The starting design was a 125-residue nanobody (VHH) set against a putative alpha/beta-fold hydrolase from Streptomyces.

Target sequence: MAERKPKRTVYHVTPDKQETATRQWQVQHKEGRHEVREPHGTQREAIMAARQQAKQHKPAQVVVHGTDGRIRTEYTYGDDPRNIPG

Starting design: EVQLVESGGGLVQAGGSLRLFCAASGFTFSKRDMAWLRQAPGKRREWVAYIDTDGNTAYADSVRDRFTISRDNAKNTVSLQMNSLKPEDTAIYFCAAKALGDDALPDEEEGYVHWGQGTQVTVSS

Co-folded model of the target and the binder:
């Protein structure tokens, strides 16, 4: 009956460098063990989509990567203060 | 009519902390996303931190985990707690308010329509 702290979902906005990609950006996150990937045409579109999902599925973060793979920006949506250890 | 007034800047040694404040008037503060930007000598102004109307935050990677943005809608204030300060954080820090209905990203400076005069932060080694 032990309760785990809720884990935040992390949405990664990354360039899509696959040879077959027709869209240059993607939003990736995990649902349980599964990686979910959603392609987008631009980084801006991917960021906006990830932020909208994070707002709807708090607690969540969006981590934005540049074309070089480096993290540029982190968004944070919601933390439940009642889950903070005393 | 619209004013954003920053305060709390000063001289601090590396590793130290400062808290900046921004007092807003002349617009509906609770409906505006707010941000802090900074400009170091000889450099372009860069975005630092952002807070939306619901209190969700974003940070540039260079300040993540060291800086905390917060807002108080009852007092029409935004603050920036800056910990573990480094000489590289030396800059003029500006408070800015985002245009209503603008979908510019936090680091897209053109989305901000109201600006404060700036407050100087100097971090010495």
């Amino acid at each position: 009956m032990a309760e785990r702290k809720p884990k935040r979902t992390v949405y990664h906005v990354t360039p899509d460098k696959q040879e077959t990609a027709t869209r240059q950006w993607q939003v990736q996150h995990k649902e349980g063990r599964h990686e979910v990937r959603e392609p987008h045409g631009t980084q801006r579109e991917a960021i906006m989509a990830a932020r909208q999902q994070a707002k709807q599925h708090k607690p969540a973060q969006v981590v934005v990567h540049g074309t070089d793979g480096r993290i540029r920006t982190e968004y944070t949506y919601g933390d439940d203060p009642r889950n903070i250890p005393g | 009519e619209v004013q954003l007034v920053e305060s709390g800047g000063g001289l601090v040694q590396a590793g130290g902390s400062l808290r900046l404040f921004c007092a807003a008037s002349g617009f509906t503060f609770s409906k505006r996303d707010m941000a802090w930007l900074r400009q170091a000598p000889g450099k372009r102004r860069e975005w630092v931190a952002y807070i939306d109307t619901d209190g969700n935050t974003a940070y540039a990677d260079s300040v993540r985990d060291r800086f905390t943005i917060s807002r108080d809608n009852a007092k029409n204030t935004v603050s920036l707690q800056m910990n573990s300060l480094k000489p590289e954080d030396t800059a003029i820090y500006f408070c800015a308010a985002k245009a209503l209905g603008d979908d510019a990203l936090p680091d897209e400076e053109e989305g901000y329509v109201h600006w404060g005069q700036g407050t100087q932060v100097t971090v010495s080694s």

All structures and effects on binding here were computed predictions, not measurements. Residues are numbered sequentially along each chain, not by an antibody scheme.

The binder lay along a target strand, its T57, Y59 and D61 making backbone hydrogen bonds to target T76, E74 and R72, respectively. In the framework, W47 rested on target T73 and R64 formed a salt bridge with target E74. CDR3 reached the target helix carrying R44 and I47.

## Mutant 1: D103E

In CDR3, D103 held target R44 through a salt bridge and a backbone hydrogen bond. With D103E, predicted engagement remained about steady. Glutamate kept the hydrogen bond but lost the salt bridge, while binder L105 gained contact with target M48. That bridge seemed dispensable, but the starting sequence remained the working design.

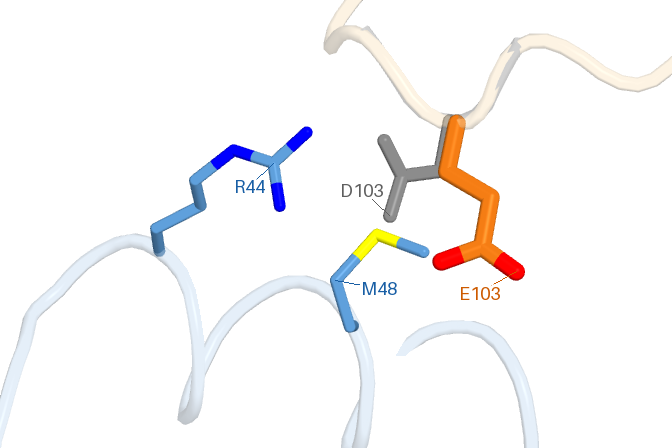
D103E beside target R44 and M48, with the old side chain gray, the new one orange and target residues blue. These views use one predicted model apiece and draw its polar contacts as dashes; the description keeps to bonds found in a majority of the models.

## Mutant 2: L105I

L105I altered the CDR3 leucine lying against target R44 and I47. It hurt predicted binding and was dropped. Isoleucine could not be placed reliably; branching closer to the backbone may have fitted the helix less well.

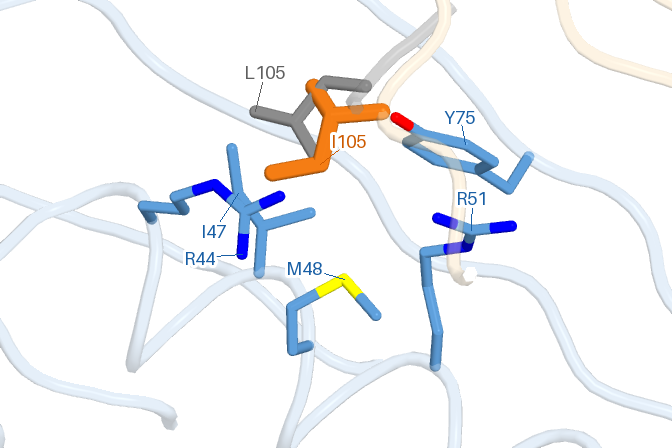
L105I with target R44, I47, M48, R51 and Y75.

## Mutant 3: P106I

P106 in CDR3 sat against target Y75. The modelled interface for P106I was far worse than the working design's, and no dependable pose emerged. Proline's ring probably both shaped the loop and fitted compactly against the tyrosine.

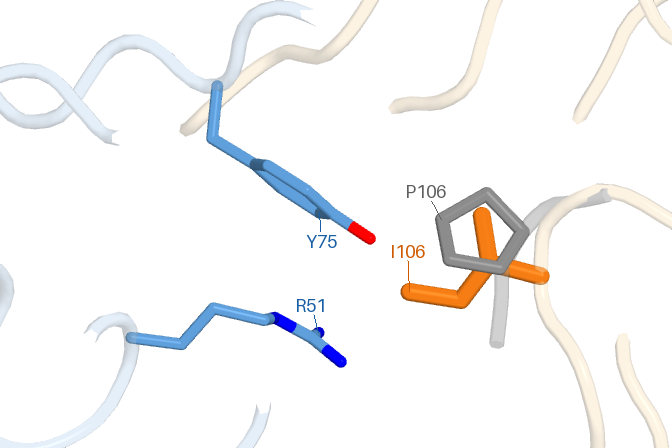
P106I laid onto the earlier pose, near target R51 and Y75.

## Mutant 4: D103Y

D103Y put an aromatic ring in place of the aspartate paired with target R44. The change sharply decreased predicted affinity and left the pose uncertain. Since glutamate had been tolerated without the salt bridge, bulk or loss of negative charge was the likelier cause.

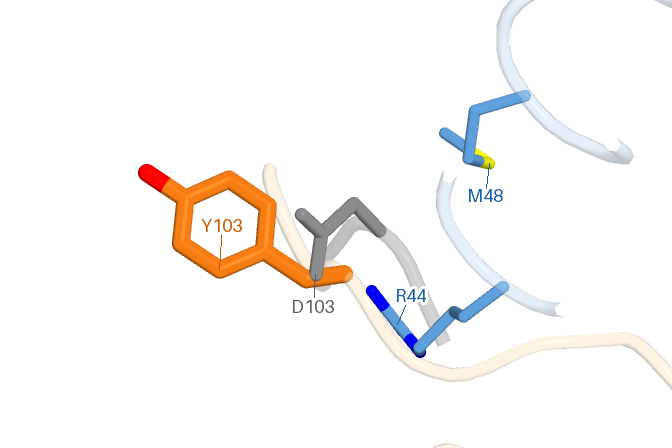
D103Y overlaid on the earlier pose, with target R44 and M48.

## Mutant 5: Y50V

Y50 in CDR2 only grazed target R51. With Y50V present, the binder's hold was predicted to loosen. Valine made no lasting target contact, although binder L105 picked up target M48. The contacts did not readily explain the loss; tyrosine may have supported neighbouring binder residues.

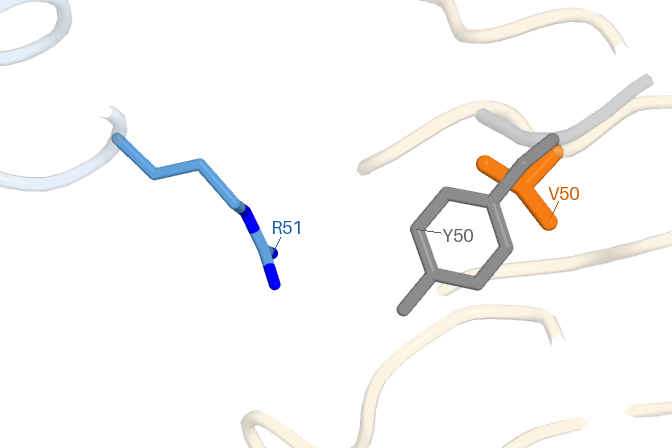
Y50V near target R51.

## Mutant 6: A58K

A58 in CDR2 nestled against target Y75. Swapping in A58K left a much weaker predicted binder, with no reliable placement. A long, charged side chain probably lacked room where the two backbones paired.

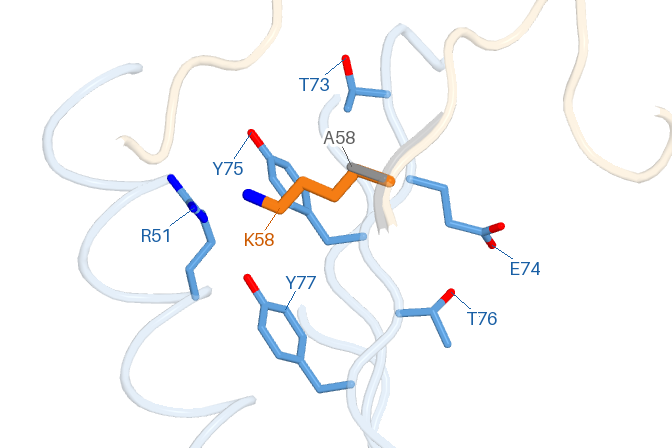
A58K laid onto the earlier pose, with target R51 and T73 through Y77.

## Mutant 7: P106F

P106F exchanged the proline on target Y75 for phenylalanine. Predicted engagement faded greatly. Aromatic rings can stack, but no trustworthy pose supported that here, and losing proline's constraint on the loop again seemed a plausible cause.

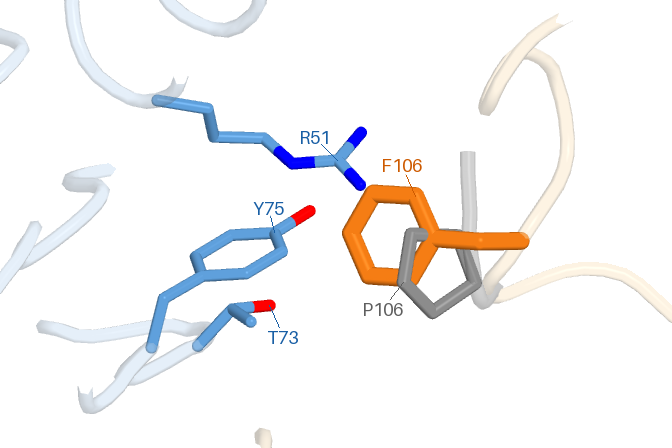
P106F overlaid on the earlier pose, with target R51, T73 and Y75.

## Mutant 8: K98M

K98M changed a lysine near the start of CDR3 that had no consistent target contact. It helped predicted binding and entered the working design. Methionine made no steady contact either, while binder L105 gained target M48. That contact had also appeared in mutants that did not improve, so it was an incomplete explanation. Removing a positive charge may have settled the loop or suited the arginine-rich target site.

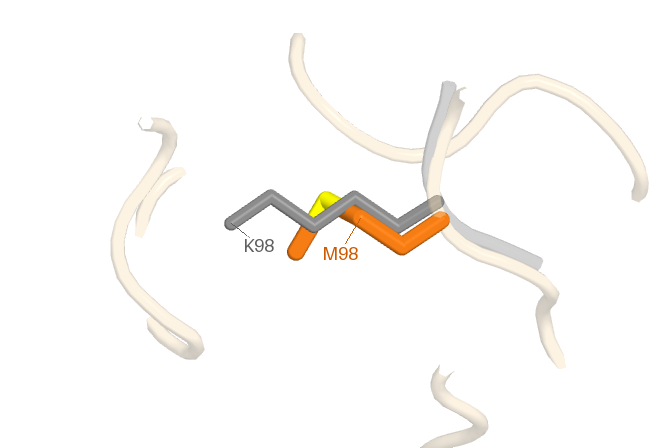
K98M, with no target residue close enough to be drawn.

## Mutant 9: A58K

A58K replaced the alanine on target Y75 again, now alongside K98M. The modelled interface was far poorer than the working design's. The pose was again unresolved, suggesting that the CDR3 mutation had made no room for lysine.

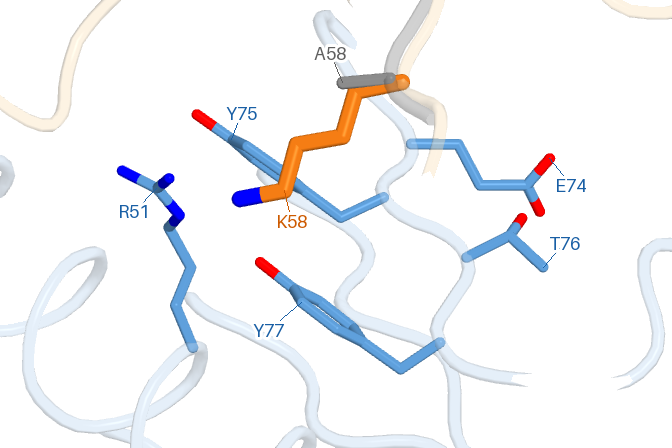
A58K laid onto the earlier pose, with target R51 and E74 through Y77.

## Mutant 10: P106W

P106W placed tryptophan where proline had met target Y75. The change greatly reduced expected affinity, and its contacts could not be assigned. Like isoleucine and phenylalanine, tryptophan offered more hydrophobic surface, which apparently could not replace proline's shape.

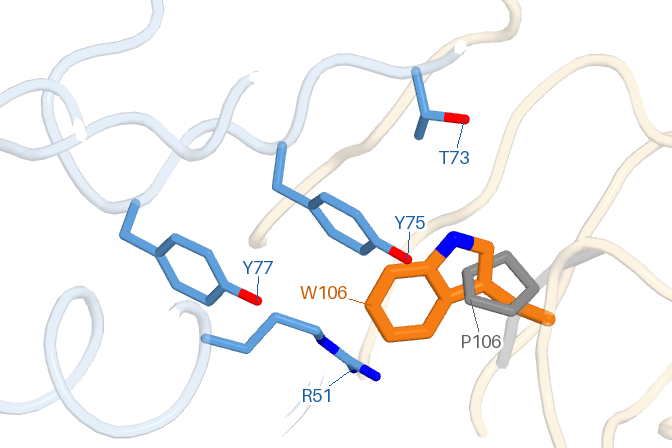
P106W overlaid on the earlier pose, with target R51, T73, Y75 and Y77.

## Mutant 11: D103W

In the working design, D103 made a backbone hydrogen bond to target R44. With D103W present, the computed hold loosened drastically, and no clear pose was found. As with tyrosine, a large neutral ring seemed a poor substitute for an acid beside this arginine.

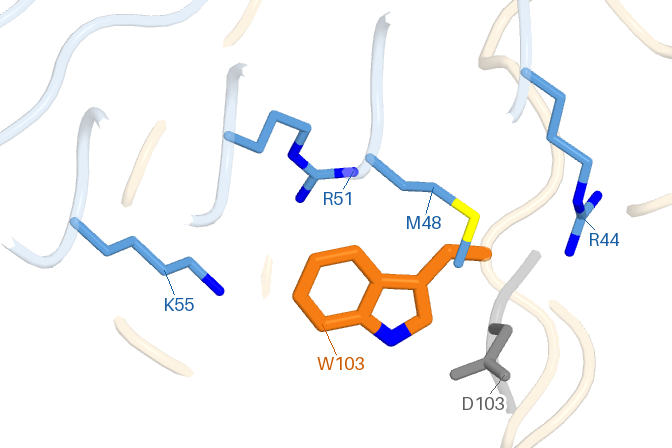
D103W with target R44, M48, R51 and K55.

## Mutant 12: D102S

D102 in CDR3 had no persistent contact with the target. Swapping in D102S left an about equally good predicted binder, and it was not kept. Serine also stayed off the target, suggesting that this acid mattered less than its neighbour.

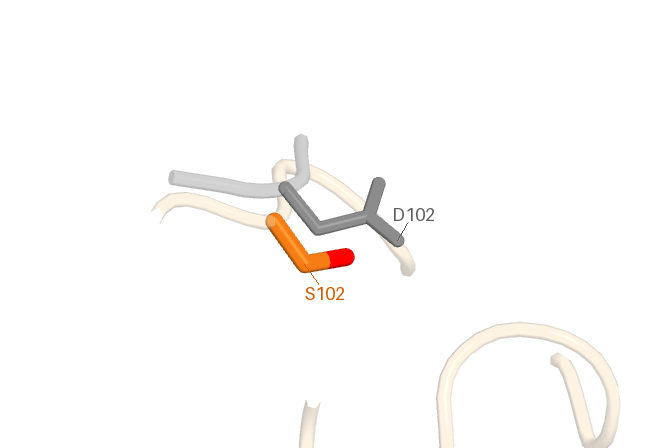
D102S, with no target residue near enough to show.

## Mutant 13: T57L

T57 in CDR2 shared a backbone hydrogen bond with target T76. The T57L mutant's predicted engagement was essentially unchanged, so threonine stayed. Leucine preserved the bond, presumably because it involved only main-chain atoms.

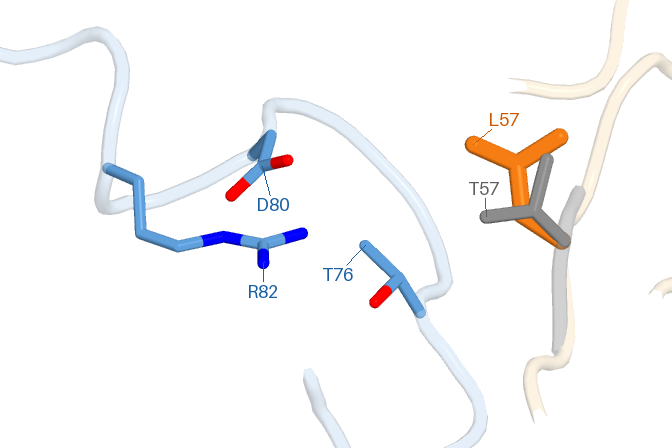
T57L with target T76, D80 and R82.

## Mutant 14: N56D

N56D turned the CDR2 asparagine resting on target Y77 into an acid. It improved predicted binding and joined K98M in the working design. Aspartate kept that contact, adding a salt bridge to target K58 and a hydrogen bond to the backbone of target G78. Its similar shape probably preserved the fit while its charge engaged the lysine.

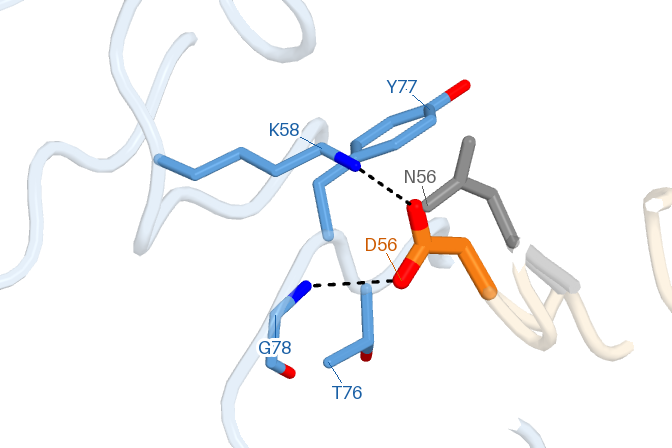
N56D with target K58, T76, Y77 and G78.

## Mutant 15: E108Y

E108 in CDR3 lay against target R44 and formed a salt bridge with it. The predicted interface for E108Y fell far below the working design's. Tyrosine had no well-defined placement, and losing the charge pair was the likely cost.

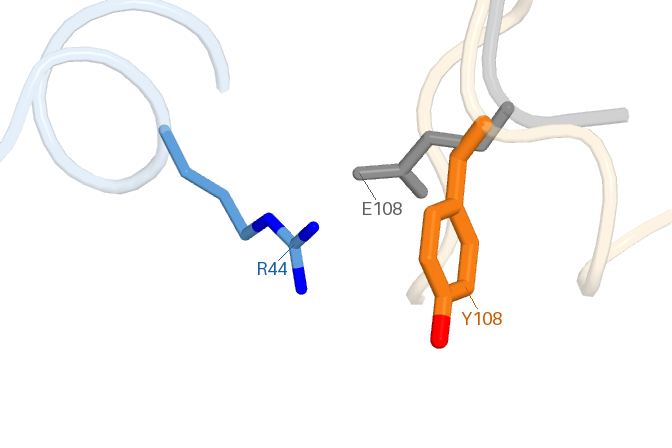
E108Y beside target R44.

## Mutant 16: A58H

A58H put histidine in place of the alanine touching target Y75. The change steeply lowered predicted affinity. Histidine touched target Y75, T76 and Y77 and hydrogen-bonded to the T76 backbone, while binder L105 reached target R51. However, binder T57 and Y59 lost their backbone bonds to target T76 and E74, and binder D61 lost contact with target I71. The larger residue apparently pried the strands apart, at a cost its new contacts could not repay.

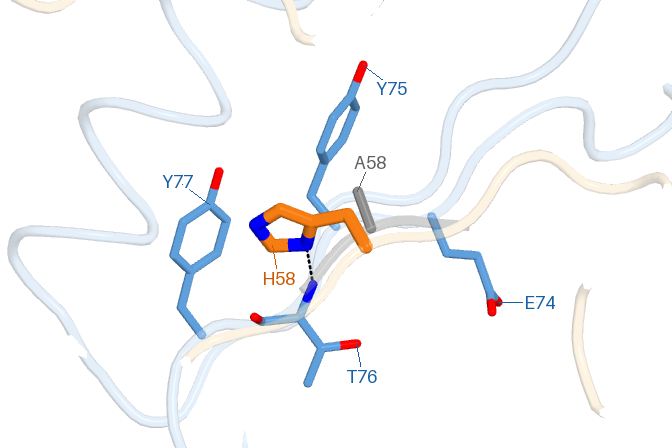
A58H with target E74, Y75, T76 and Y77.

## Mutant 17: E108W

E108W replaced the glutamate paired with target R44 with tryptophan. The swap left a far weaker predicted binder whose pose was uncertain. Together with E108Y, this suggested that an aromatic ring could not stand in for the acid.

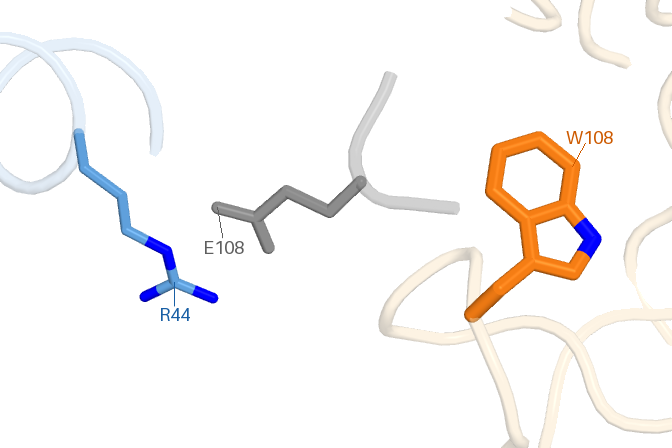
E108W laid onto the earlier pose, beside target R44.

## The resulting design

The best design overall was N56D/K98M. It was predicted to bind far better than the start, with moderate confidence in its modelled interface.

Final sequence: EVQLVESGGGLVQAGGSLRLFCAASGFTFSKRDMAWLRQAPGKRREWVAYIDTDGDTAYADSVRDRFTISRDNAKNTVSLQMNSLKPEDTAIYFCAAMALGDDALPDEEEGYVHWGQGTQVTVSS

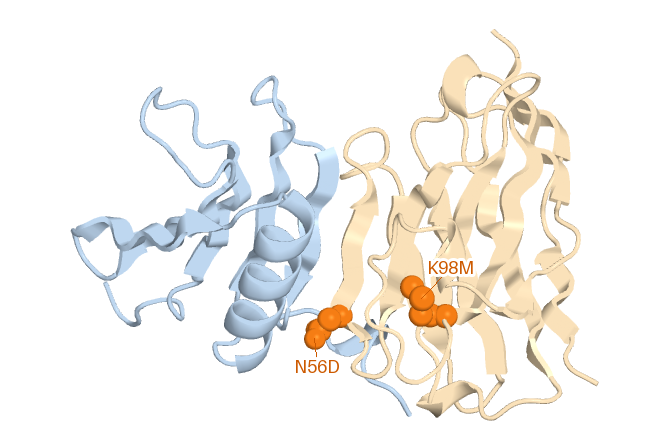
The whole final complex, with the target pale blue, the binder pale orange and the N56D/K98M side chains as orange spheres.

Against this target, the predictions favored intact backbone pairing from binder positions 57, 59 and 61 to the target strand spanning R72 to T76. Beside it, they favored a small alanine at binder position 58 and an aspartate at 56 to reach target K58. Binder W47 and R64 also made contacts, but were never varied.

In CDR3, the predictions favored acids at 103 and 108 near target R44, leucine at 105 against the helix, and proline at 106 against target Y75. Methionine at binder position 98 and tyrosine at 50 were preferred despite little direct contact, while 57 and 102 each tolerated the one substitution tried. The changes to avoid were added bulk at 58, large hydrophobic residues at 106, isoleucine at 105, and aromatic rings in place of the acids facing target R44.